Nanobody variants against a bacterial SCP2 domain-containing protein

The surface covered by the binder, on an SCP2 domain-containing protein from Bacteria, was built mostly from helices, with a few loop residues at its edges. It was chemically mixed: a nonpolar patch lay beside acidic side chains, with basic side chains close by. The binder was a nanobody, a single antibody domain that reaches its target through three loops, CDR1, CDR2 and CDR3. Structures and verdicts alike were computed, each verdict on binding resting on a model's score for the predicted interface, and nothing was measured.

Target sequence: MSTPEQIFTEMNDRITKEKASKINSTYLFDIGGDGGGKWFADLTRAEGPYIEKKDAEAKCTITVPKAEDWVAIASGKLNATSAFMQGKIKVKGDMSLAMKLQSLLS
Starting nanobody sequence: QVQLQESGGGLEQAGDSLRLSCAASGLTSSIHSMGWFRQAPGKEREFVAYISRSGTLAYYTNSVKGRFTISRDNAKNTVYLQMNSLKPEDTAVYYCARRKYLSFPGDQEAYAYWGQGTQVTVSS

Here is the predicted structure of the unmutated complex.
Amino acid sequence: MSTPEQIFTEMNDRITKEKASKINSTYLFDIGGDGGGKWFADLTRAEGPYIEKKDAEAKCTITVPKAEDWVAIASGKLNATSAFMQGKIKVKGDMSLAMKLQSLLS
Amino acid sequence: QVQLQESGGGLEQAGDSLRLSCAASGLTSSIHSMGWFRQAPGKEREFVAYISRSGTLAYYTNSVKGRFTISRDNAKNTVYLQMNSLKPEDTAVYYCARRKYLSFPGDQEAYAYWGQGTQVTVSS
Repeated sequence: MSTPEQIFTEMNDRITKEKASKINSTYLFDIGGDGGGKWFADLTRAEGPYIEKKDAEAKCTITVPKAEDWVAIASGKLNATSAFMQGKIKVKGDMSLAMKLQSLLS
Repeated sequence: QVQLQESGGGLEQAGDSLRLSCAASGLTSSIHSMGWFRQAPGKEREFVAYISRSGTLAYYTNSVKGRFTISRDNAKNTVYLQMNSLKPEDTAVYYCARRKYLSFPGDQEAYAYWGQGTQVTVSS
């Protein structure tokens, strides 16, 4: 079973300079439950690492109260839009950045 | 689409070494994490090794730790599996695969593109 830390590690590894510059903003991922925590993604950096485990103010905060829901979204077993509609993820801040979440997970 | 081609398989004696290659090509041959799997006759495909996109992180199934090393050359879009101290139990068709989804390293369902496979046979 995947953990949030494993997912963010691979997610960070996938972010290229081109993807980061295209988004050019910040996210905070607040994952609840066992193995949860806060991960800050700073895509305004010219170079990686783009994601660190830390709390920071961000343009878009994505809260997932249950770690298993985050794992399901990241693994493609749960569509991110469906998860939002079901209340399994909560968004604070810039909604246009939330719509780019699928790009970060690709 | 991504195309993967394995090479380097063959017949070896126990204790020998062999290096497999997996060349990636295609319009969507973007750099991603990659894995090696193997399938012995009559058995299910099993995870062997994983390497991250950058090549800085690798994981291995327990039976190959210390004997096999996964590596990559991103300029050539190629992943390698160096297999040392081969055992008859390593006999299998070896497949390379490219990930699509974020999951644990051995999750076969996270890999969307698969090579044709290369046969490795190890005699005692």

Both chains are numbered sequentially from their first residue, so the nanobody numbers do not follow an antibody scheme. On the target, Ile7, Met11, Ala74 and Leu105 formed the nonpolar patch, Glu10 and Asp13 supplied negative charge, and Arg14 and Lys77 supplied positive charge. In the starting design, Leu102 of CDR3 covered the patch, Arg99 of CDR3 paired with the target's Glu10, and Arg53 and Ser54 of CDR2 held its Asp13. This design was the first template, the running best against which each variant was compared.

The first variant combined His32 to Arg in CDR1 with Tyr101 to Arg and Phe104 to Asp in CDR3. In the template, His32 packed on the target's Arg14, Tyr101 lay against its Ser75 and Gly76 and made a backbone hydrogen bond to Arg14, and Phe104 packed on its Met1 with a backbone hydrogen bond to Ser2. The triple variant was a poorer predicted binder, and the template stood. The model gave no reliable placement for the new side chains, so the contacts could not show which swap was at fault.

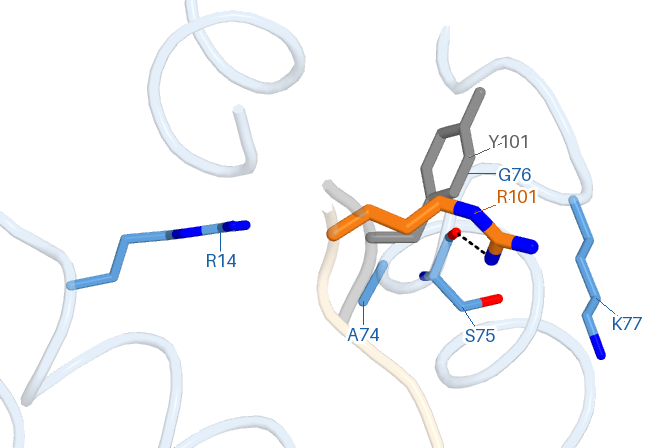
Close-up of the binder's Tyr101 to Arg, with the old side chain in gray, the new one in orange and the target's Arg14, Ala74, Ser75, Gly76 and Lys77 in blue. Throughout, dashed lines are the polar contacts of just the one model drawn; some don't hold up in repeat predictions, and the text doesn't count them.

The next variant carried one swap, Ser33 to Asn in CDR1. Ser33 had made a hydrogen bond to the target's Glu10. With Asn there, the design was again a poorer predicted binder, and Ser33 was kept. No trustworthy pose came with the result. Asn is also polar, so its larger size may have been the difficulty.

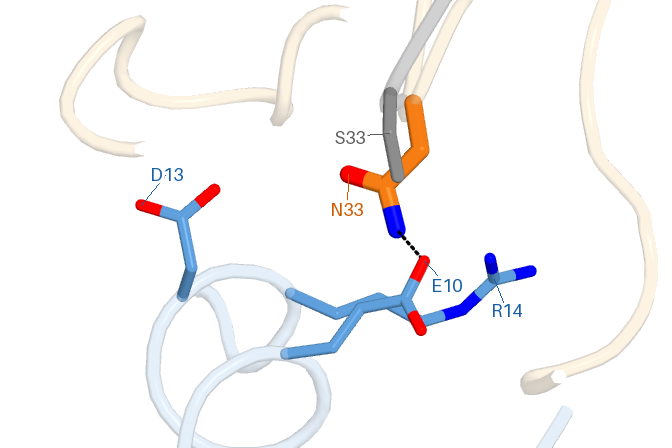
Close-up of the binder's Ser33 to Asn beside the target's Glu10, Asp13 and Arg14.

Arg53 to Met in CDR2 was then paired with Ser103 to Asp in CDR3. Arg53 packed on the target's Asp13 and hydrogen-bonded to it through both its backbone and its side chain, while Ser103 hydrogen-bonded to the target's Ser2. This pair also made a poorer predicted binder, so neither swap was carried forward. The interface could not be modelled with confidence. Met has neither the charge nor the hydrogen-bonding groups that Arg offered beside an acidic residue, a likely handicap, though the share due to Asp103 was not separated.

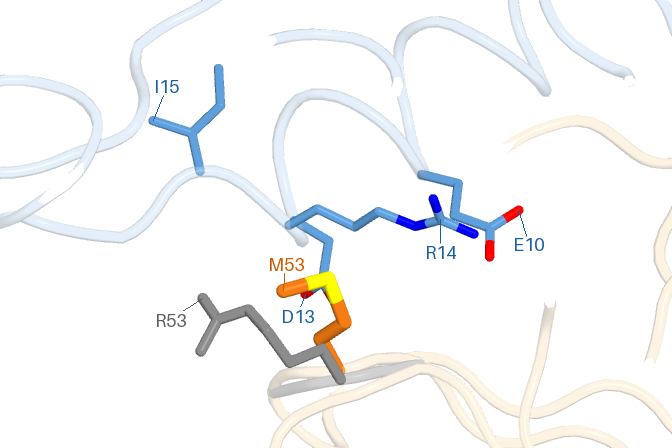
Close-up of the binder's Arg53 to Met, laid onto the earlier design's pose, with the target's Glu10, Asp13, Arg14 and Ile15.

The following variant joined Ser33 to Arg with Arg99 to Tyr. Both old residues met the target's Glu10, Ser33 through a hydrogen bond and Arg99 through a salt bridge, although Arg99 also sat near the like-charged Arg14. Once more the result was a poorer predicted binder, and the template did not change. The new contacts could not be read reliably. Tyr cannot form a salt bridge with Glu10, which probably counted against it, but the two swaps were not tested apart.

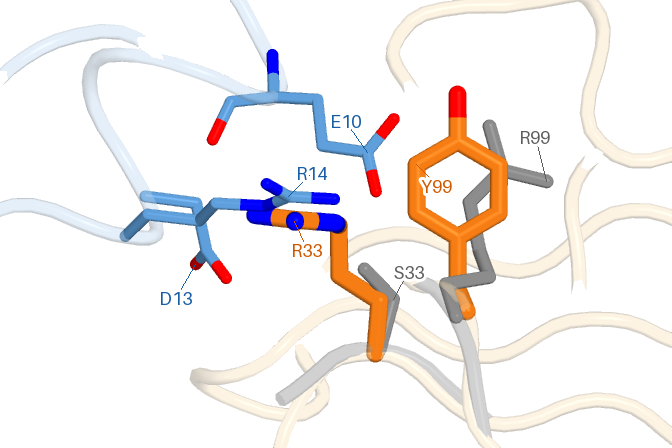
Close-up of the binder's Ser33 to Arg and Arg99 to Tyr, laid onto the earlier design's pose, with the target's Glu10, Asp13 and Arg14.

Tyr101 to Arg and Phe104 to Asp returned, this time with His32 left alone and Ser103 changed to Gly. The three old CDR3 residues held the contacts already described with the target's Arg14, Ser75, Gly76, Met1 and Ser2. This variant was a better predicted binder, and all three swaps entered the template. Arg101 still packed on Ser75 and Gly76 and now hydrogen-bonded to the backbone of Ser75. Gly103 made a backbone hydrogen bond to Glu10, and Asp104 kept the one to Ser2. Elsewhere, the binder's Tyr50 gained a hydrogen bond to Glu10 and its Asp107 a salt bridge with Lys77, while the contacts of His32 and Ser33 were lost. The long, polar Arg101 may have suited this edge, but the gain belonged to the three swaps together.

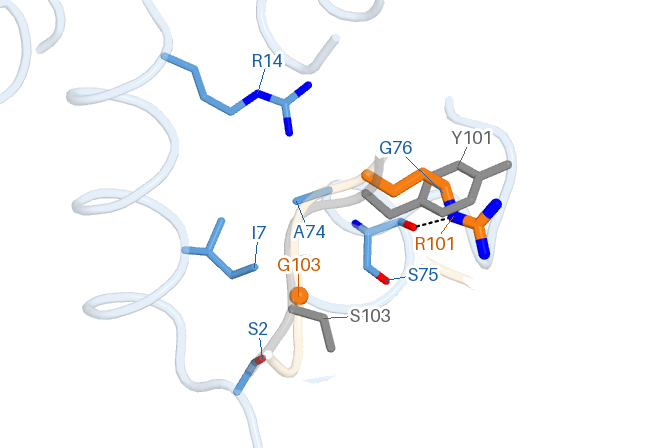
Close-up of the binder's Tyr101 to Arg and Ser103 to Gly, with the target's Ser2, Ile7, Arg14, Ala74, Ser75 and Gly76.

On this new template, His32 was changed to Tyr. His32 by now made only marginal contact with the target's Arg14. The variant was predicted to bind about as well as the template, which was retained. Tyr32 found no lasting contact, and the backbone hydrogen bond from Gly103 to Glu10 disappeared. A side chain that touches little can probably be exchanged at little cost.

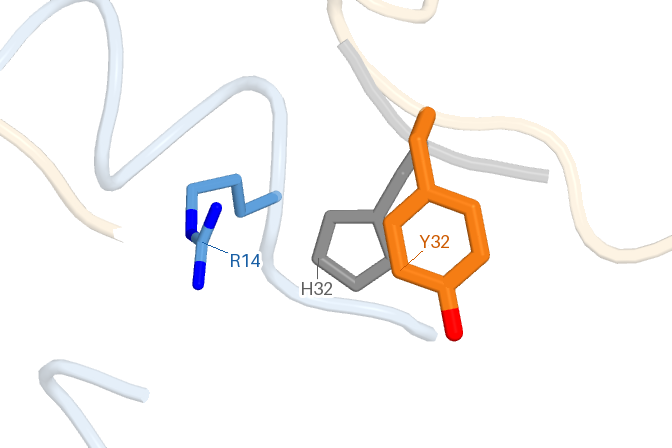
Close-up of the binder's His32 to Tyr near the target's Arg14.

Ser54 to Gly in CDR2 was next combined with Gly103 to Ala in CDR3. Ser54 hydrogen-bonded to the target's Asp13 through both backbone and side chain, and Gly103 made its backbone hydrogen bond to Glu10. The pair was a far poorer predicted binder, and both swaps were dropped. No dependable interface was modelled. Gly54 has no side chain with which to hold Asp13, a plausible part of the loss, but the effect of Ala103 remained unknown.

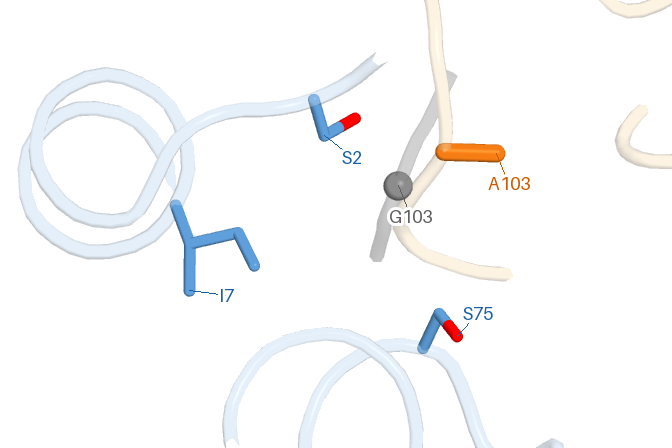
Close-up of the binder's Gly103 to Ala, with the target's Ser2, Ile7 and Ser75.

Position 54 was then tested alone, with Ser54 to Thr. The old residue's two hydrogen bonds to the target's Asp13 were the contacts at stake. Thr made a better predicted binder and joined the template. It kept both hydrogen bonds and also packed on Asp13, to which the binder's Ser52 now hydrogen-bonded as well. Thr has the hydroxyl of Ser plus a methyl group, which probably accounts for the added packing.

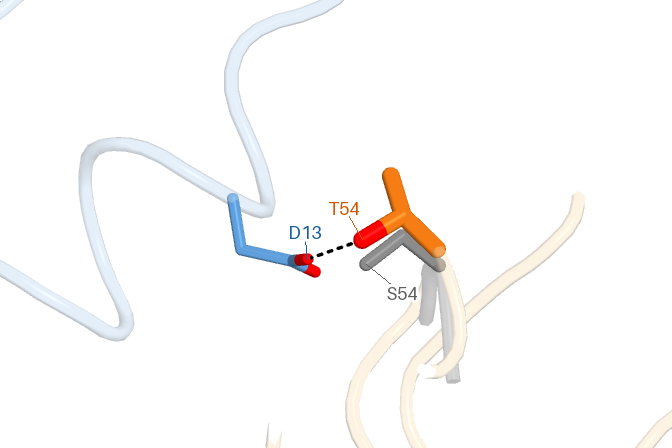
Close-up of the binder's Ser54 to Thr beside the target's Asp13.

Tyr50 to Ile was paired with the reverse swap, Thr54 to Ser. Tyr50 hydrogen-bonded to the target's Glu10, and Thr54 held Asp13 as just described. The combination was a far poorer predicted binder, so Tyr50 and Thr54 stayed. The pose was too uncertain to interpret. Since Ser54 had already served in an earlier template, much of the drop may lie with Ile50, whose side chain cannot hydrogen-bond to Glu10.

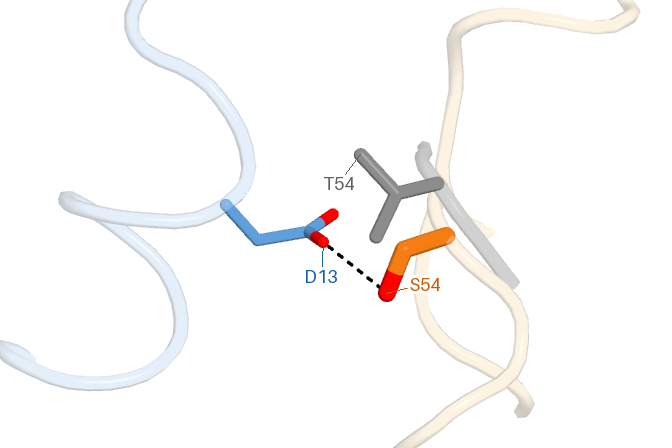
Close-up of the binder's Thr54 to Ser beside the target's Asp13.

His32 to Arg was now tried by itself. His32 had no steady contact with the target in this template. The swap left predicted binding about level, and His32 was kept for the time being. Arg32 came near the target's Arg14, and two positive charges offer each other no attraction, which may be why nothing was gained.

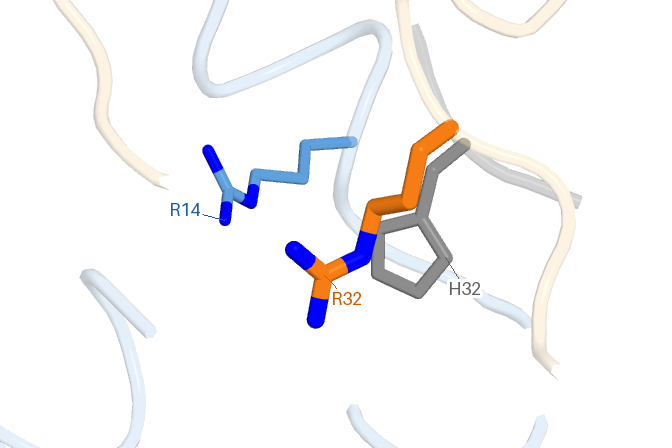
Close-up of the binder's His32 to Arg near the target's Arg14.

Arg53 to Ser was combined with Leu102 to Phe. Arg53 gripped Asp13 and also reached the backbone of the target's Ile15, while Leu102 packed on its Ile7, Glu10, Met11, Arg14, Ala74 and Leu105. The result was a far poorer predicted binder, and the template was unchanged. The model could not place the altered interface securely. Ser is shorter than Arg and uncharged, and Phe is bulkier than Leu; either change could have hurt, and they were not separated.

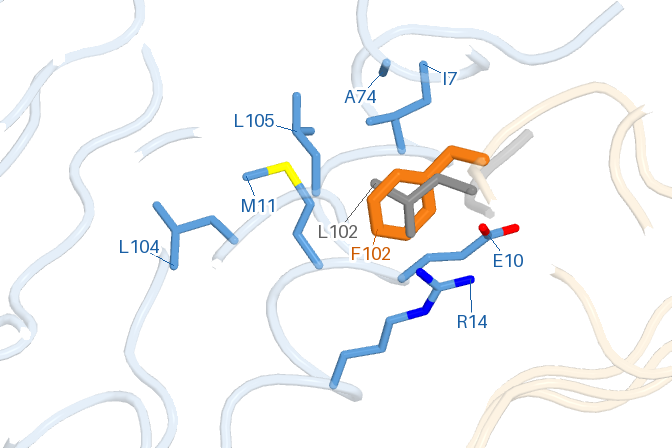
Close-up of the binder's Leu102 to Phe, with the target's Ile7, Glu10, Met11, Arg14, Ala74, Leu104 and Leu105.

Leu102 was changed again, to Ser, together with Asp107 to Glu. Leu102 still covered the nonpolar patch, and Asp107 formed a salt bridge with the target's Lys77. This variant, too, was a far poorer predicted binder, and neither swap was kept. Its contacts could not be assigned with confidence. Ser is small and polar where the patch favors nonpolar bulk, whereas Glu keeps the charge of Asp, so Ser102 seems the likelier cause.

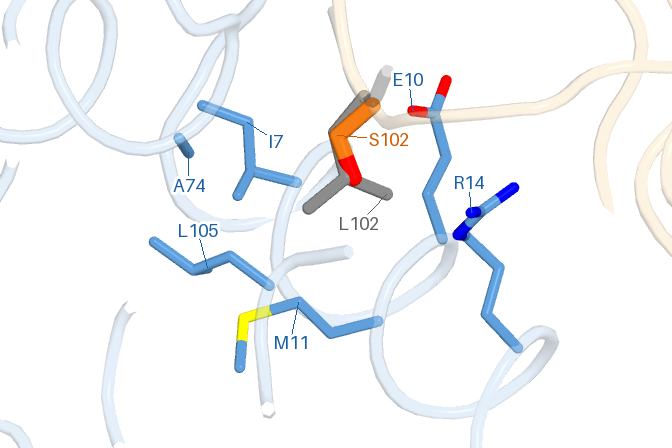
Close-up of the binder's Leu102 to Ser, with the target's Ile7, Glu10, Met11, Arg14, Ala74 and Leu105.

A triple variant followed: Ser52 to Lys, Leu102 to Val and Asp107 to Tyr. Ser52 hydrogen-bonded to and packed on the target's Asp13, Leu102 filled the patch, and Asp107 paired with Lys77. Together they gave a poorer predicted binder, and the template held. Lys52 packed on Asp13 without the hydrogen bond, Val102 kept most of the patch but lost Arg14, and Tyr107 packed on Lys77 in place of the salt bridge. The smaller Val and the missing charge pair may both have contributed.

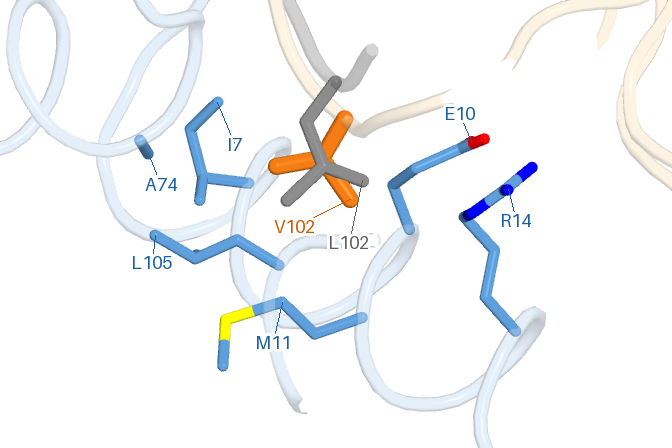
Close-up of the binder's Leu102 to Val, with the target's Ile7, Glu10, Met11, Arg14, Ala74 and Leu105.

Ala110 to Leu, near the end of CDR3, was made alone. Ala110 had no steady contact with the target. The variant was a better predicted binder, and Leu110 was carried forward. It packed on the target's Ser75, and Asp104 gained a hydrogen bond to the backbone of Met1, although Arg101 lost its bond to Ser75. The larger nonpolar side chain probably helped by covering surface that Ala could not reach.

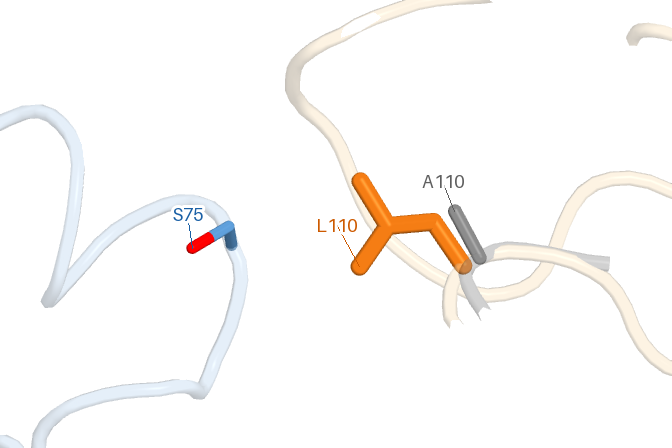
Close-up of the binder's Ala110 to Leu beside the target's Ser75.

His32 to Arg came back, joined by Leu57 to Ile in CDR2. His32 still touched nothing steadily, and Leu57 packed on the target's Thr9. The pair was a better predicted binder, and both swaps entered the template. Arg32 again lay near the like-charged Arg14, Ile57 packed on Thr9 as Leu had, and Arg101 recovered its hydrogen bond to the backbone of Ser75. These contacts do not clearly explain the gain. Arg32 had been neutral on an earlier template, which hints at Ile57 without proving it.

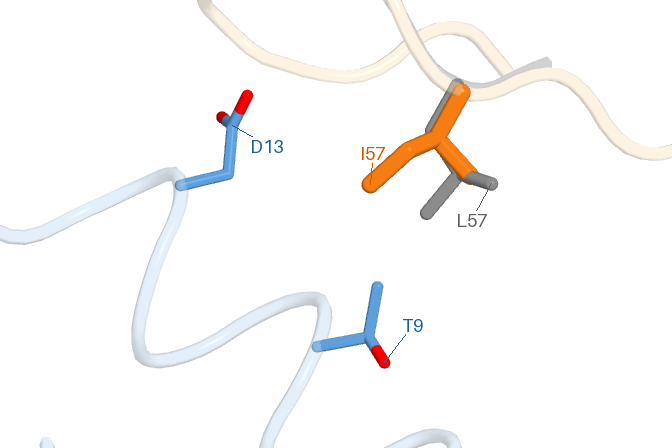
Close-up of the binder's Leu57 to Ile, with the target's Thr9 and Asp13.

Three swaps were then made together: Ala58 to Ile in CDR2, and Arg99 to Lys and Lys100 to Glu in CDR3. Ala58 made no steady contact, Arg99 paired with the target's Glu10 but lay near its Arg14, and Lys100 only grazed Arg14. The variant was a better predicted binder, and all three were adopted. Lys99 kept the salt bridge without the close like charge, Glu100 made a backbone hydrogen bond to Arg14, and Ile58 still touched nothing steadily. Tyr50 lost its hydrogen bond to Glu10. Less positive charge facing Arg14 is a reasonable explanation, though the swaps were not separated.

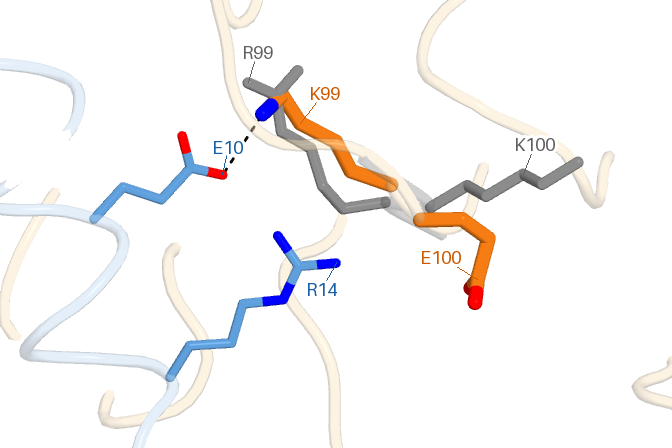
Close-up of the binder's Arg99 to Lys and Lys100 to Glu, with the target's Glu10 and Arg14.

From that template, Arg32 was changed to Glu, Tyr59 to Asp and Lys99 back to Arg. Arg32 lay near the target's Arg14, Tyr59 made slight contact with its Gln6, and Lys99 held Glu10. This was a far poorer predicted binder, and none of the three was kept. Arg99 retained the salt bridge, while Glu32 and Asp59 made no steady contact. Tyr50 regained its hydrogen bond to Glu10, but Gly103 lost its own. The contacts do not account for so large a drop; two added negative charges near an acidic surface may have contributed.

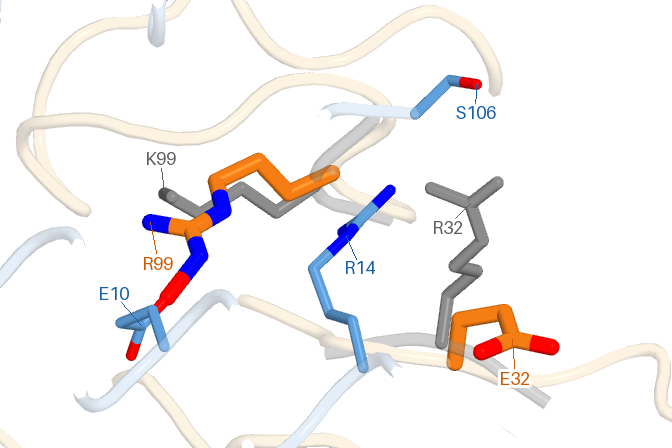
Close-up of the binder's Lys99 to Arg and Arg32 to Glu, with the target's Glu10, Arg14 and Ser106.

The overall best was therefore the template carrying Arg32, Thr54, Ile57, Ile58, Lys99, Glu100, Arg101, Gly103, Asp104 and Leu110. It was a far better predicted binder than the starting design.

Final nanobody sequence: QVQLQESGGGLEQAGDSLRLSCAASGLTSSIRSMGWFRQAPGKEREFVAYISRTGTIIYYTNSVKGRFTISRDNAKNTVYLQMNSLKPEDTAVYYCARKERLGDPGDQELYAYWGQGTQVTVSS

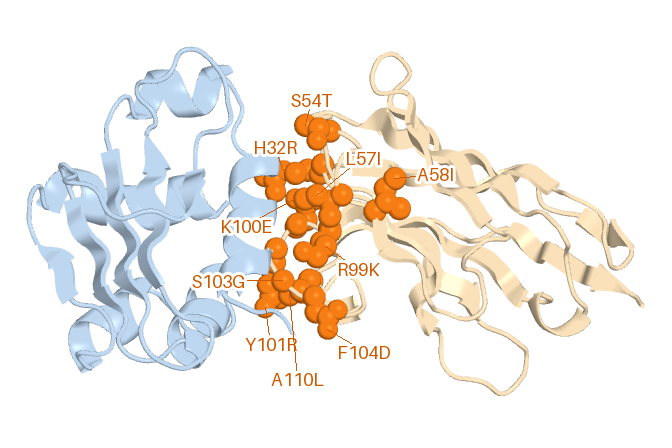
The whole final complex, with the target in pale blue, the binder in pale orange and the side chains that differ from the start as orange spheres.

Taken together, the predictions favored a binder that matched each part of this mixed surface. Position 102 faced the nonpolar patch and favored Leu; Phe, Ser and Val all appeared in poorer variants, though always with other swaps. Asp13 called for hydrogen-bonding side chains: Thr at 54, the clearest lesson because it was tested alone, and Arg at 53, where Met and Ser appeared only in losing combinations. Glu10 favored a positive charge at 99, and either Lys or Arg could supply it. Near Arg14, Glu100 arrived with a gain, but no test isolated it.

At the edges, Asp107 suited Lys77, and Leu110 added useful packing on Ser75. Arg101, Gly103 and Asp104 worked as a set. Position 32 tolerated His, Tyr or Arg, while Glu appeared there only in a much poorer combination. Tyr50 was best left in place, although its hydrogen bond to Glu10 came and went without deciding the outcome. The predictions advised against shrinking or adding polarity at 102, removing the side chain at 54, replacing Ser33 with Asn, and adding negative charge without a basic partner on the target.